The target was a PDZ domain-containing protein from Chamydomonadales algae, possibly a single domain of it: MLAARRASAPRRSAPSAARRPPRTTPVRAPASASGAASPASPDAPRRILVTAPNDDTGGLLEAEVLASPGSRVFSVSIKKPLGLTLAESGGRIVVESVTGGGHAASAGVAAGDALLATGARAQVGGGKDAQPVLLPTGGQRFSTVSAAIRSNTCSQCLVHLVFERGP

The starting design was a minibinder of 76 residues: QQQQNQQFAAAGGNYNFNVRQFRRLFRRAMRRYEENPGMTEQELIRLFRRLARRDGAQYIEDMVEHFREMVEFVFQ

Folding the sequences together gives this model.
Amino acid sequence: MLAARRASAPRRSAPSAARRPPRTTPVRAPASASGAASPASPDAPRRILVTAPNDDTGGLLEAEVLASPGSRVFSVSIKKPLGLTLAESGGRIVVESVTGGGHAASAGVAAGDALLATGARAQVGGGKDAQPVLLPTGGQRFSTVSAAIRSNTCSQCLVHLVFERGP
Amino acid sequence: QQQQNQQFAAAGGNYNFNVRQFRRLFRRAMRRYEENPGMTEQELIRLFRRLARRDGAQYIEDMVEHFREMVEFVFQ
Repeated sequence: MLAARRASAPRRSAPSAARRPPRTTPVRAPASASGAASPASPDAPRRILVTAPNDDTGGLLEAEVLASPGSRVFSVSIKKPLGLTLAESGGRIVVESVTGGGHAASAGVAAGDALLATGARAQVGGGKDAQPVLLPTGGQRFSTVSAAIRSNTCSQCLVHLVFERGP
Repeated sequence: QQQQNQQFAAAGGNYNFNVRQFRRLFRRAMRRYEENPGMTEQELIRLFRRLARRDGAQYIEDMVEHFREMVEFVFQ
């Protein structure tokens, strides 16, 4: 079956092939999983690993979050003031409004986006100095998430946020 | 009151105050802010408290504390 497709390249043919490459049809990549069922149900929440910059080390912070089925997950790094308001809705922390012309608006954040994780500073392991962490918002109270965002006290630093939008 | 709080909180939080009333007050306050963006955070919070009093809201200081949390990242 797969071999039968290699002959359907349009043949207009020929001596020209120069523009690139249209021969074209290309072979699309043979599908590694063409038509096969995906591993996850499209209507189930997705457990995904998200990252944000670790500003202290130059490496990455990681967190596991649950994303809504079909949602698009994206990260932003935003200067303060963030220029957004947050609310609880449907058990999630969502953007209620975005200040026009503000930093969140410029980064493409929109009302209705749900906050899945926030960069924060926390004392970990009994250490004296707060360390960067990436805090998942699932199961957290609104005041805990707000305090986590507030813990980013460096005025010249970006605040790292992970959102989902949609479906 | 407790049943109403649970009913209004089913979507995301457990608040003592009327969430639908809070949302209306929130939008009213933010509209006035948009008309005068030179307003400071404290002026906006005082405006919200005044609107809540005039609307006959209960648990006003709980509303104000939540409002402060919602708007703080406009200013910080």

The site lay along a target loop and strand running from Leu82 to Glu88, and along a helix bearing Phe142, Ser143, Ser146, Ile149 and Arg150. Binder Phe73, just past the binder's fourth helix, sat between them. From that fourth helix, His66, Glu69 and Met70 met target Phe142, Val71 rested on target Thr85, and Glu72 paired with target Arg150. Farther off, binder Tyr15 hydrogen-bonded to target Glu88, and binder Phe26 lay against target Thr85 and Glu96. All structures and binding effects here were computed, not measured, and may be mistaken. Each design was made from the best one so far, called the template.

With Gly12Glu and Gly13Lys, binding was expected to decrease sharply relative to the starting template. Both binder glycines sat in a loop that grazed target Glu88. Afterward the binder lay in a different pose, with Glu12 against target Ala147 and Lys13 against target Gln123. Glycine allows backbone turns that other residues resist, so the two long, charged side chains may have disturbed the loop.

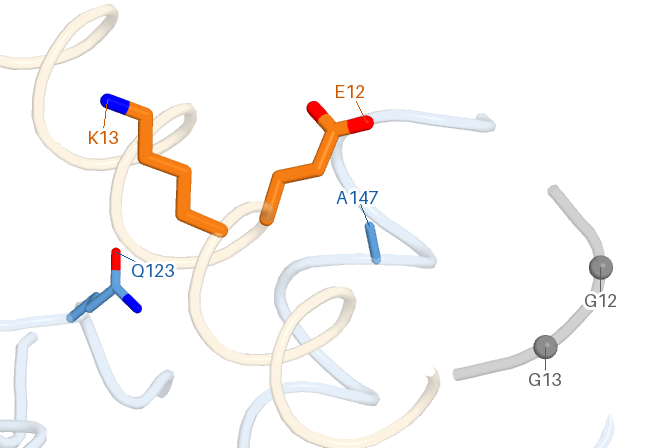
Gly12Glu and Gly13Lys near target Gln123 and Ala147, with the old binder laid onto the new pose, old side chains in gray, new ones in orange and target residues in blue. Each close-up shows one of several predicted models, with close polar atoms joined by dashes; the description keeps to bonds found in a majority of the models.

Modeling suggested that Arg23Ile with Phe73Ala greatly loosened binding. Binder Arg23, in the second helix, had only brushed target Glu88, whereas Phe73 had nestled among target Leu82, Leu86, Ser146, Ile149 and Arg150. The variant could not be placed reliably. A methyl group would leave that largely hydrophobic pocket nearly empty, which seemed the likelier cause, although the replacements were not separated.

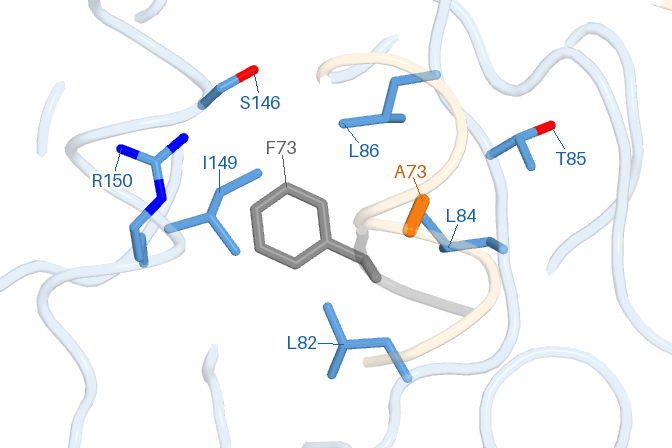
Phe73Ala laid onto the earlier pose, among target residues including Leu82, Leu86, Ile149 and Arg150.

For Arg23Gln with Phe73Ile, predicted binding fell steeply. Again no dependable pose emerged, so there were no new contacts to read. Isoleucine kept binder position 73 hydrophobic, but its short, branched shape may not fill the space of a flat ring. Both this design and the previous one also removed the charge of binder Arg23, which could have contributed.

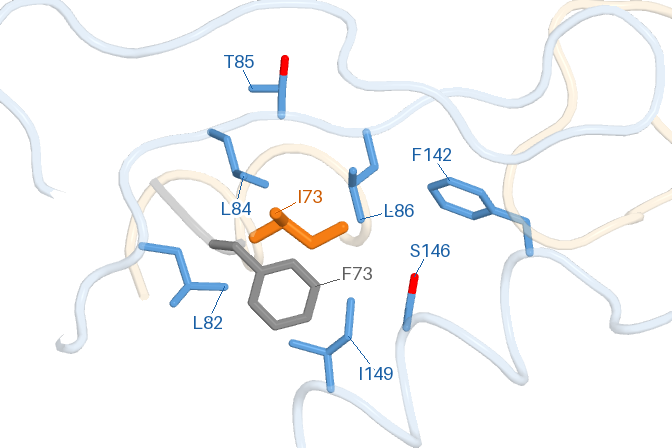
Phe73Ile laid onto the earlier pose, with target Leu82, Leu84, Leu86, Phe142 and Ile149 among the residues drawn.

Against the template, the Tyr15Leu and Glu72Asp design lost on predicted affinity. Leucine could not make the hydrogen bond from binder Tyr15 to target Glu88 and found no lasting partner. The shorter Asp72 kept the salt bridge to target Arg150 but no longer lay against it. The pose shifted, bringing binder Gln4 to target Val133 and binder Gln7 to target Ala122 and Gln123, while binder Met70 lost its packing and backbone hydrogen bond with target Leu86. The new contacts apparently did not repay the losses.

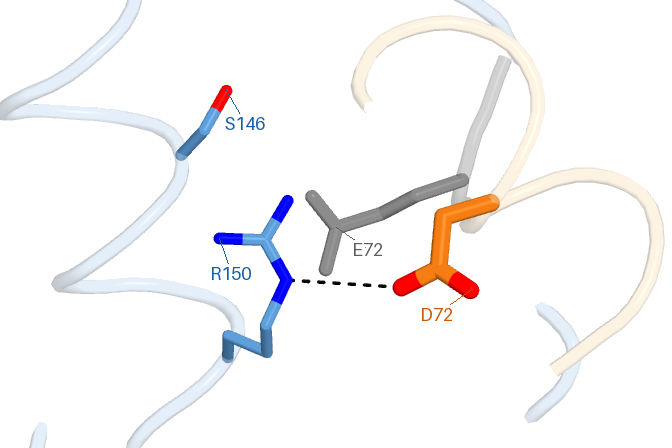
Glu72Asp beside target Ser146 and Arg150.

Once His66Ile and Val71Gln were introduced, binding was expected to drop far below the template's. In the binder's fourth helix, His66 had leaned on target Phe142 and Val71 on target Thr85, and the variant had no trustworthy pose. A polar amide may have suited the spot beside Thr85 poorly, or isoleucine, which branches next to the backbone, may have strained the helix.

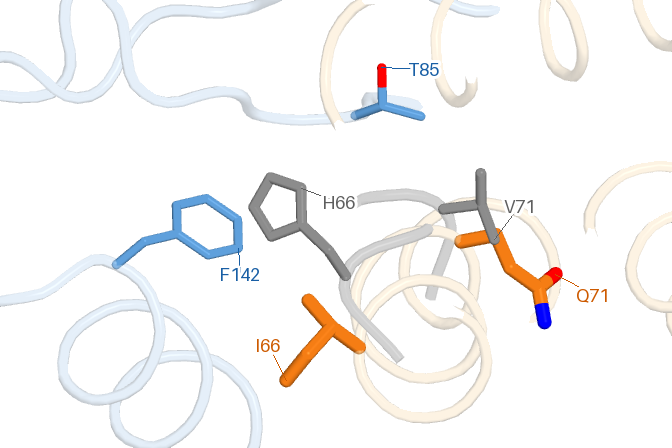
Val71Gln and His66Ile with target Thr85 and Phe142.

The model indicated that Ala11Tyr with Phe73Leu weakened binding considerably. Binder Ala11, in the first helix, had been in marginal contact with target Gly91. The variant's position was uncertain, leaving two plausible causes: tyrosine could have crowded that edge, and leucine, though greasy, lacked the reach and flat face that Phe73 had offered the pocket.

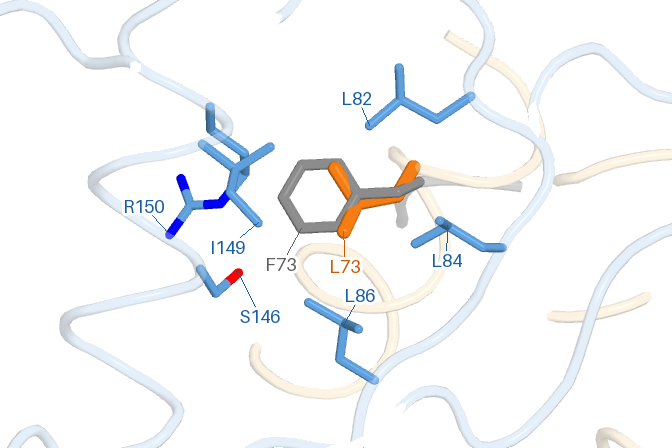
Phe73Leu among target Leu82, Leu84, Leu86, Ser146, Ile149 and Arg150.

For Gly12Asp with Phe75Asn, the model expected a large fall in binding. Both binder residues lay in loops at the fringe of the site, Gly12 near target Glu88 and Gly91, and Phe75 near target Pro81. No reliable complex was obtained, and such faint contacts did not explain so large a loss. Either residue may have helped to hold the binder's own shape.

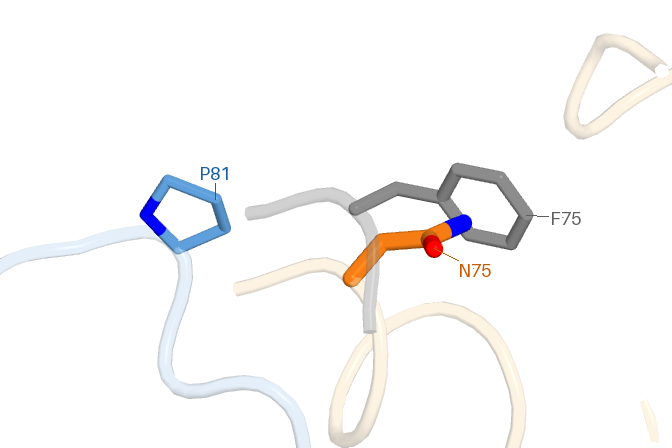
Phe75Asn laid onto the earlier pose, next to target Pro81.

The His66Leu and Val71Ile design beat the template on predicted affinity. Binder Ile71 rested on target Thr85 as valine had, while Leu66 did not keep histidine's steady contact with target Phe142. The pose shifted, and binder Tyr15 and Phe73 let go of target Glu88 and Arg150, respectively. These contacts did not account for the gain. Compared with the earlier Ile66 and Gln71, leucine is the better helix former at 66 and isoleucine kept 71 nonpolar, and either could have mattered. This design became the template.

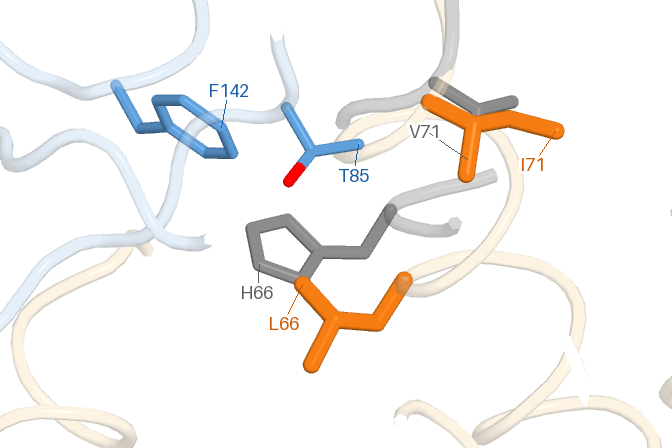
Val71Ile and His66Leu with target Thr85 and Phe142.

With Ala10Arg and Ala11Asn added, binding was expected to decrease relative to the new template. Both alanines, in the binder's first helix, had skimmed target Glu88. Neither new side chain held a contact, so arginine gained no salt bridge from the nearby acid. Giving up helix-friendly alanines may have carried a cost, but the contacts said little.

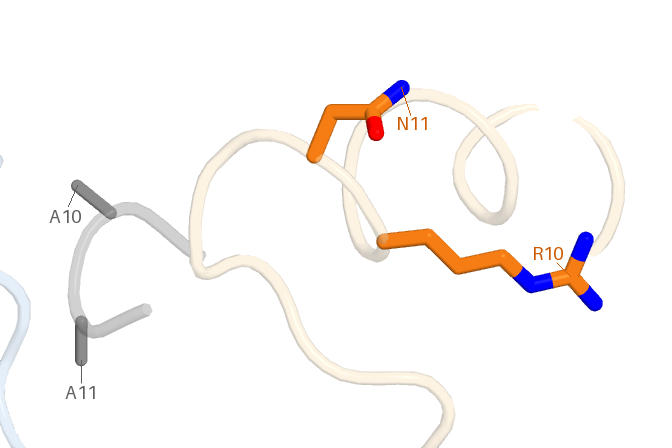
Ala11Asn and Ala10Arg, with the old binder laid onto the new pose and no target residue close enough to draw.

The modeled complex suggested that Glu72Tyr with Phe73His loosened binding greatly. Binder Tyr72 lay against target Arg150 but could not replace the salt bridge. His73 kept the backbone hydrogen bonds to target Leu82 and Gly83 and made a hydrogen bond to Ser146, yet no longer reached Leu86. In the shifted pose, binder Arg27 paired with target Glu96, but binder Met70 and Val74 lost their backbone bonds to the target strand and Ile71 left target Thr85. The added polar contacts seemed a poor trade for hydrophobic burial and backbone pairing.

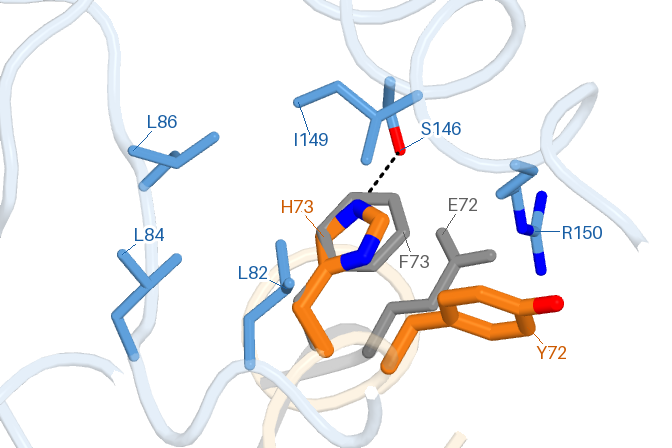
Phe73His and Glu72Tyr with target residues including Leu82, Leu86, Ser146 and Arg150.

For Glu72Asp with Phe75Tyr, computed binding fell a long way. Binder Asp72 still paired with target Arg150, and Tyr75 stayed at the edge of target Pro81. Elsewhere, binder Glu69 and Phe73 gained contact with target Phe142 and Arg150, respectively, but Met70 lost its backbone bond to target Leu86 and its contact with Glu96, and Ile71 came off target Thr85. Both Asp72 designs lost that backbone bond, hinting that the shorter acid drew the helix away from the strand.

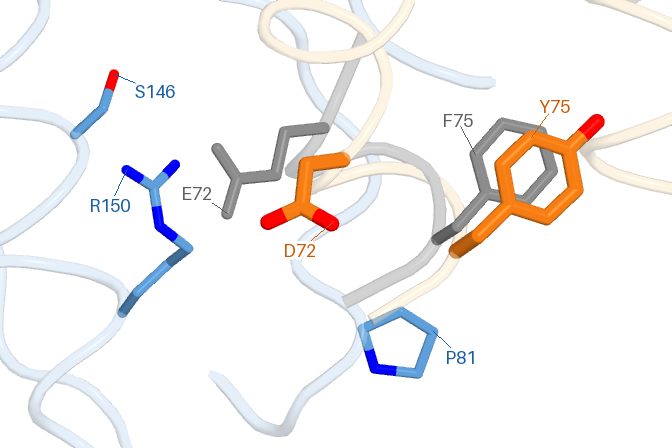
Glu72Asp and Phe75Tyr with target Pro81, Ser146 and Arg150.

Against the template, Met70Lys with Gln76Ile lost heavily on predicted affinity. Binder Met70 had covered target Leu86, Ala87 and Glu96. Lys70 instead formed a salt bridge with Glu96, hydrogen-bonded to the Leu86 backbone and touched target Phe142, as the pose shifted and binder Ile71 left target Thr85. At the binder's tip, Ile76 preserved the backbone bond to target Leu82. The likelier cost was therefore a charge replacing methionine's nonpolar cover of the strand.

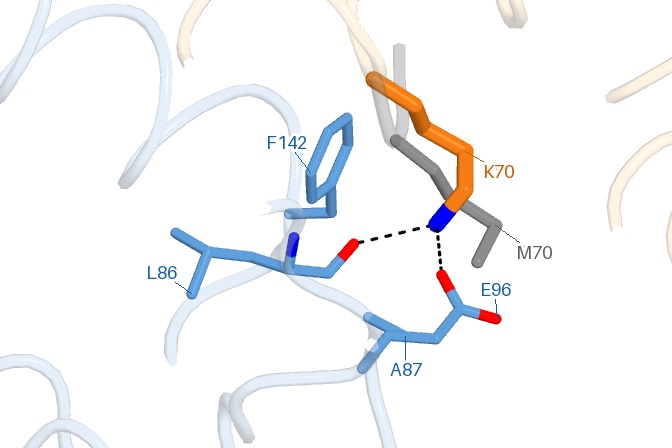
Met70Lys with target Leu86, Ala87, Glu96 and Phe142.

With Ala11Asn and Val74Leu in place, binding was expected to stay about level with the template. In the binder's tail, Leu74 kept the backbone bond to target Leu84 and added packing against Gly83, Leu84 and Thr85. The pose shifted, with binder Asn11 settling on target Glu88 and binder Met30 on target Thr85. More contact brought no clear predicted benefit, although the two replacements could have offset each other. Neither was kept.

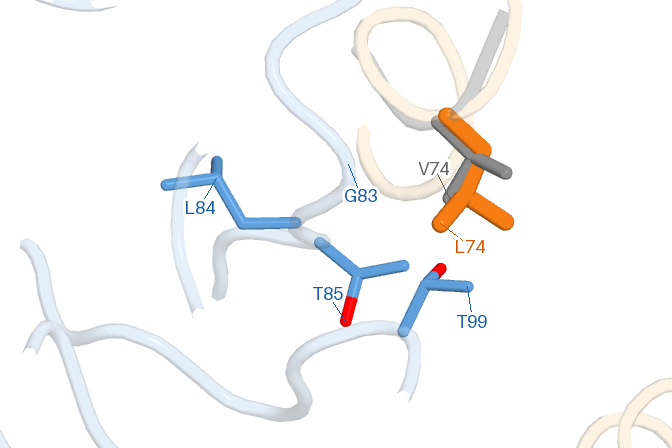
Val74Leu with target Gly83, Leu84, Thr85 and Thr99.

According to the model, Ala11Val with Glu34Ile made binding much looser. Binder Ala11 had lightly touched target Glu88, and Glu34, in the second helix, had just reached target Val98. The variant found no convincing pose, which those slight contacts did not explain. Both new residues branch close to the backbone and may have unsettled their helices.

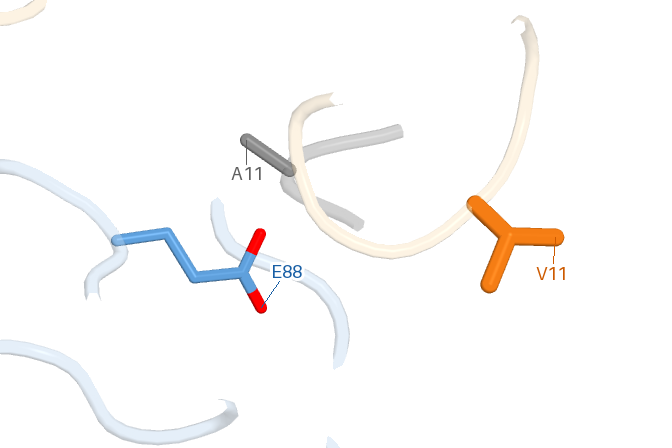
Ala11Val laid onto the earlier pose, near target Glu88.

For Glu69Val with Met70Asn, the model expected binding to fall sharply. Binder Glu69 had only grazed target Phe142, while Met70 had been seated on the strand at target Leu86 and Ala87. The new complex was too uncertain to interpret. Short, polar asparagine probably could not supply methionine's packing, in keeping with the Lys70 design, though valine in the helix may have added to the loss.

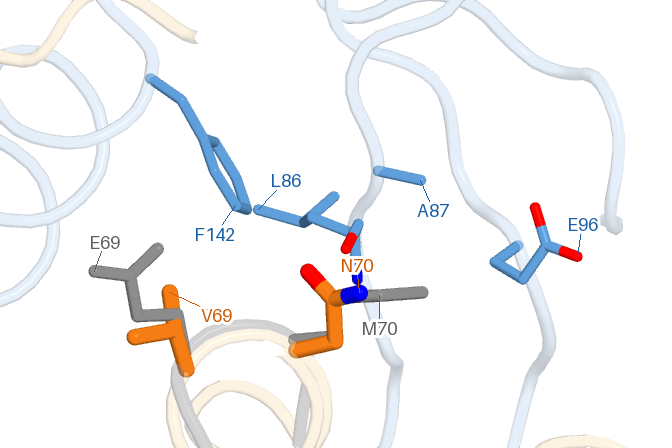
Met70Asn and Glu69Val laid onto the earlier pose, with target Leu86, Ala87, Glu96 and Phe142.

The Arg54Gln and Glu69Leu design won against the template on predicted affinity. Binder position 54, in the third helix, had no stable target contact before or after. Leu69 settled against target Phe142 and Ser143, binder Leu66 now met Phe142 too, and binder Phe73 regained target Arg150. Binder Met70 and Ile71 gave up target Glu96 and Thr85, respectively. A nonpolar patch around the Phe142 ring plausibly explained the gain, although Glu69Leu was never tested alone. Both replacements entered the template.

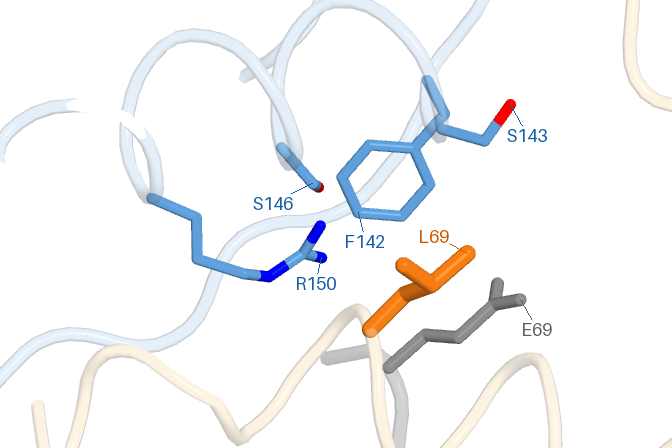
Glu69Leu with target Phe142, Ser143, Ser146 and Arg150.

Once Glu34Asp and Glu41Arg were made, binding was expected to decrease greatly relative to that template. Neither binder position, in the second and third helices respectively, held a target contact before or after. The pose nevertheless shifted, and binder Leu66 lost target Phe142. The cause was unclear, but altered helix stability or charge balance within the binder could have been passed on to the interface.

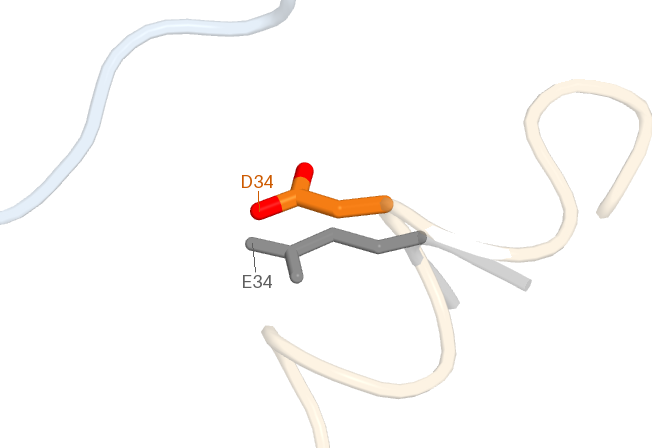
Glu34Asp, with no target residue near enough to draw.

The best design overall carried Arg54Gln, His66Leu, Glu69Leu and Val71Ile. It had a confidently modeled interface and was predicted to bind far better than the starting design: QQQQNQQFAAAGGNYNFNVRQFRRLFRRAMRRYEENPGMTEQELIRLFRRLARQDGAQYIEDMVELFRLMIEFVFQ

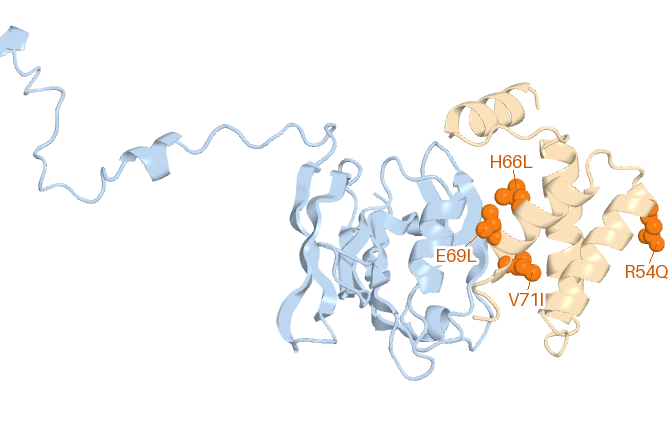
The whole final complex, with the target in pale blue, the binder in pale orange and side chains that differ from the start as orange spheres.

The predictions favored an interface carried by the binder's fourth helix and tail. Binder position 73 was best served by phenylalanine, lodged among target Leu82, Leu86, Ser146, Ile149 and Arg150. Designs with alanine, isoleucine, leucine or histidine there all fared far worse. Position 70 favored methionine over lysine or asparagine, and leucines at 66 and 69 joined it around target Phe142. Glutamate at 72 supplied the salt bridge to target Arg150 and was preferred to aspartate or tyrosine, while 71 did best as a nonpolar residue. Backbone hydrogen bonds from binder residues 70, 73, 74 and 76 tied this stretch to target Leu82, Gly83, Leu84 and Leu86. At the flank, binder Tyr15 bonded to target Glu88, and binder Phe26 covered target Thr85 and Glu96.

The predictions disfavored trading nonpolar packing for new polar contacts, putting charges in place of the binder's loop glycines at 12 and 13, and treating binder positions with little target contact, such as 34 and 75, as free to change. Because every design changed two residues, these single-position preferences remained inferences, firmest where several designs agreed.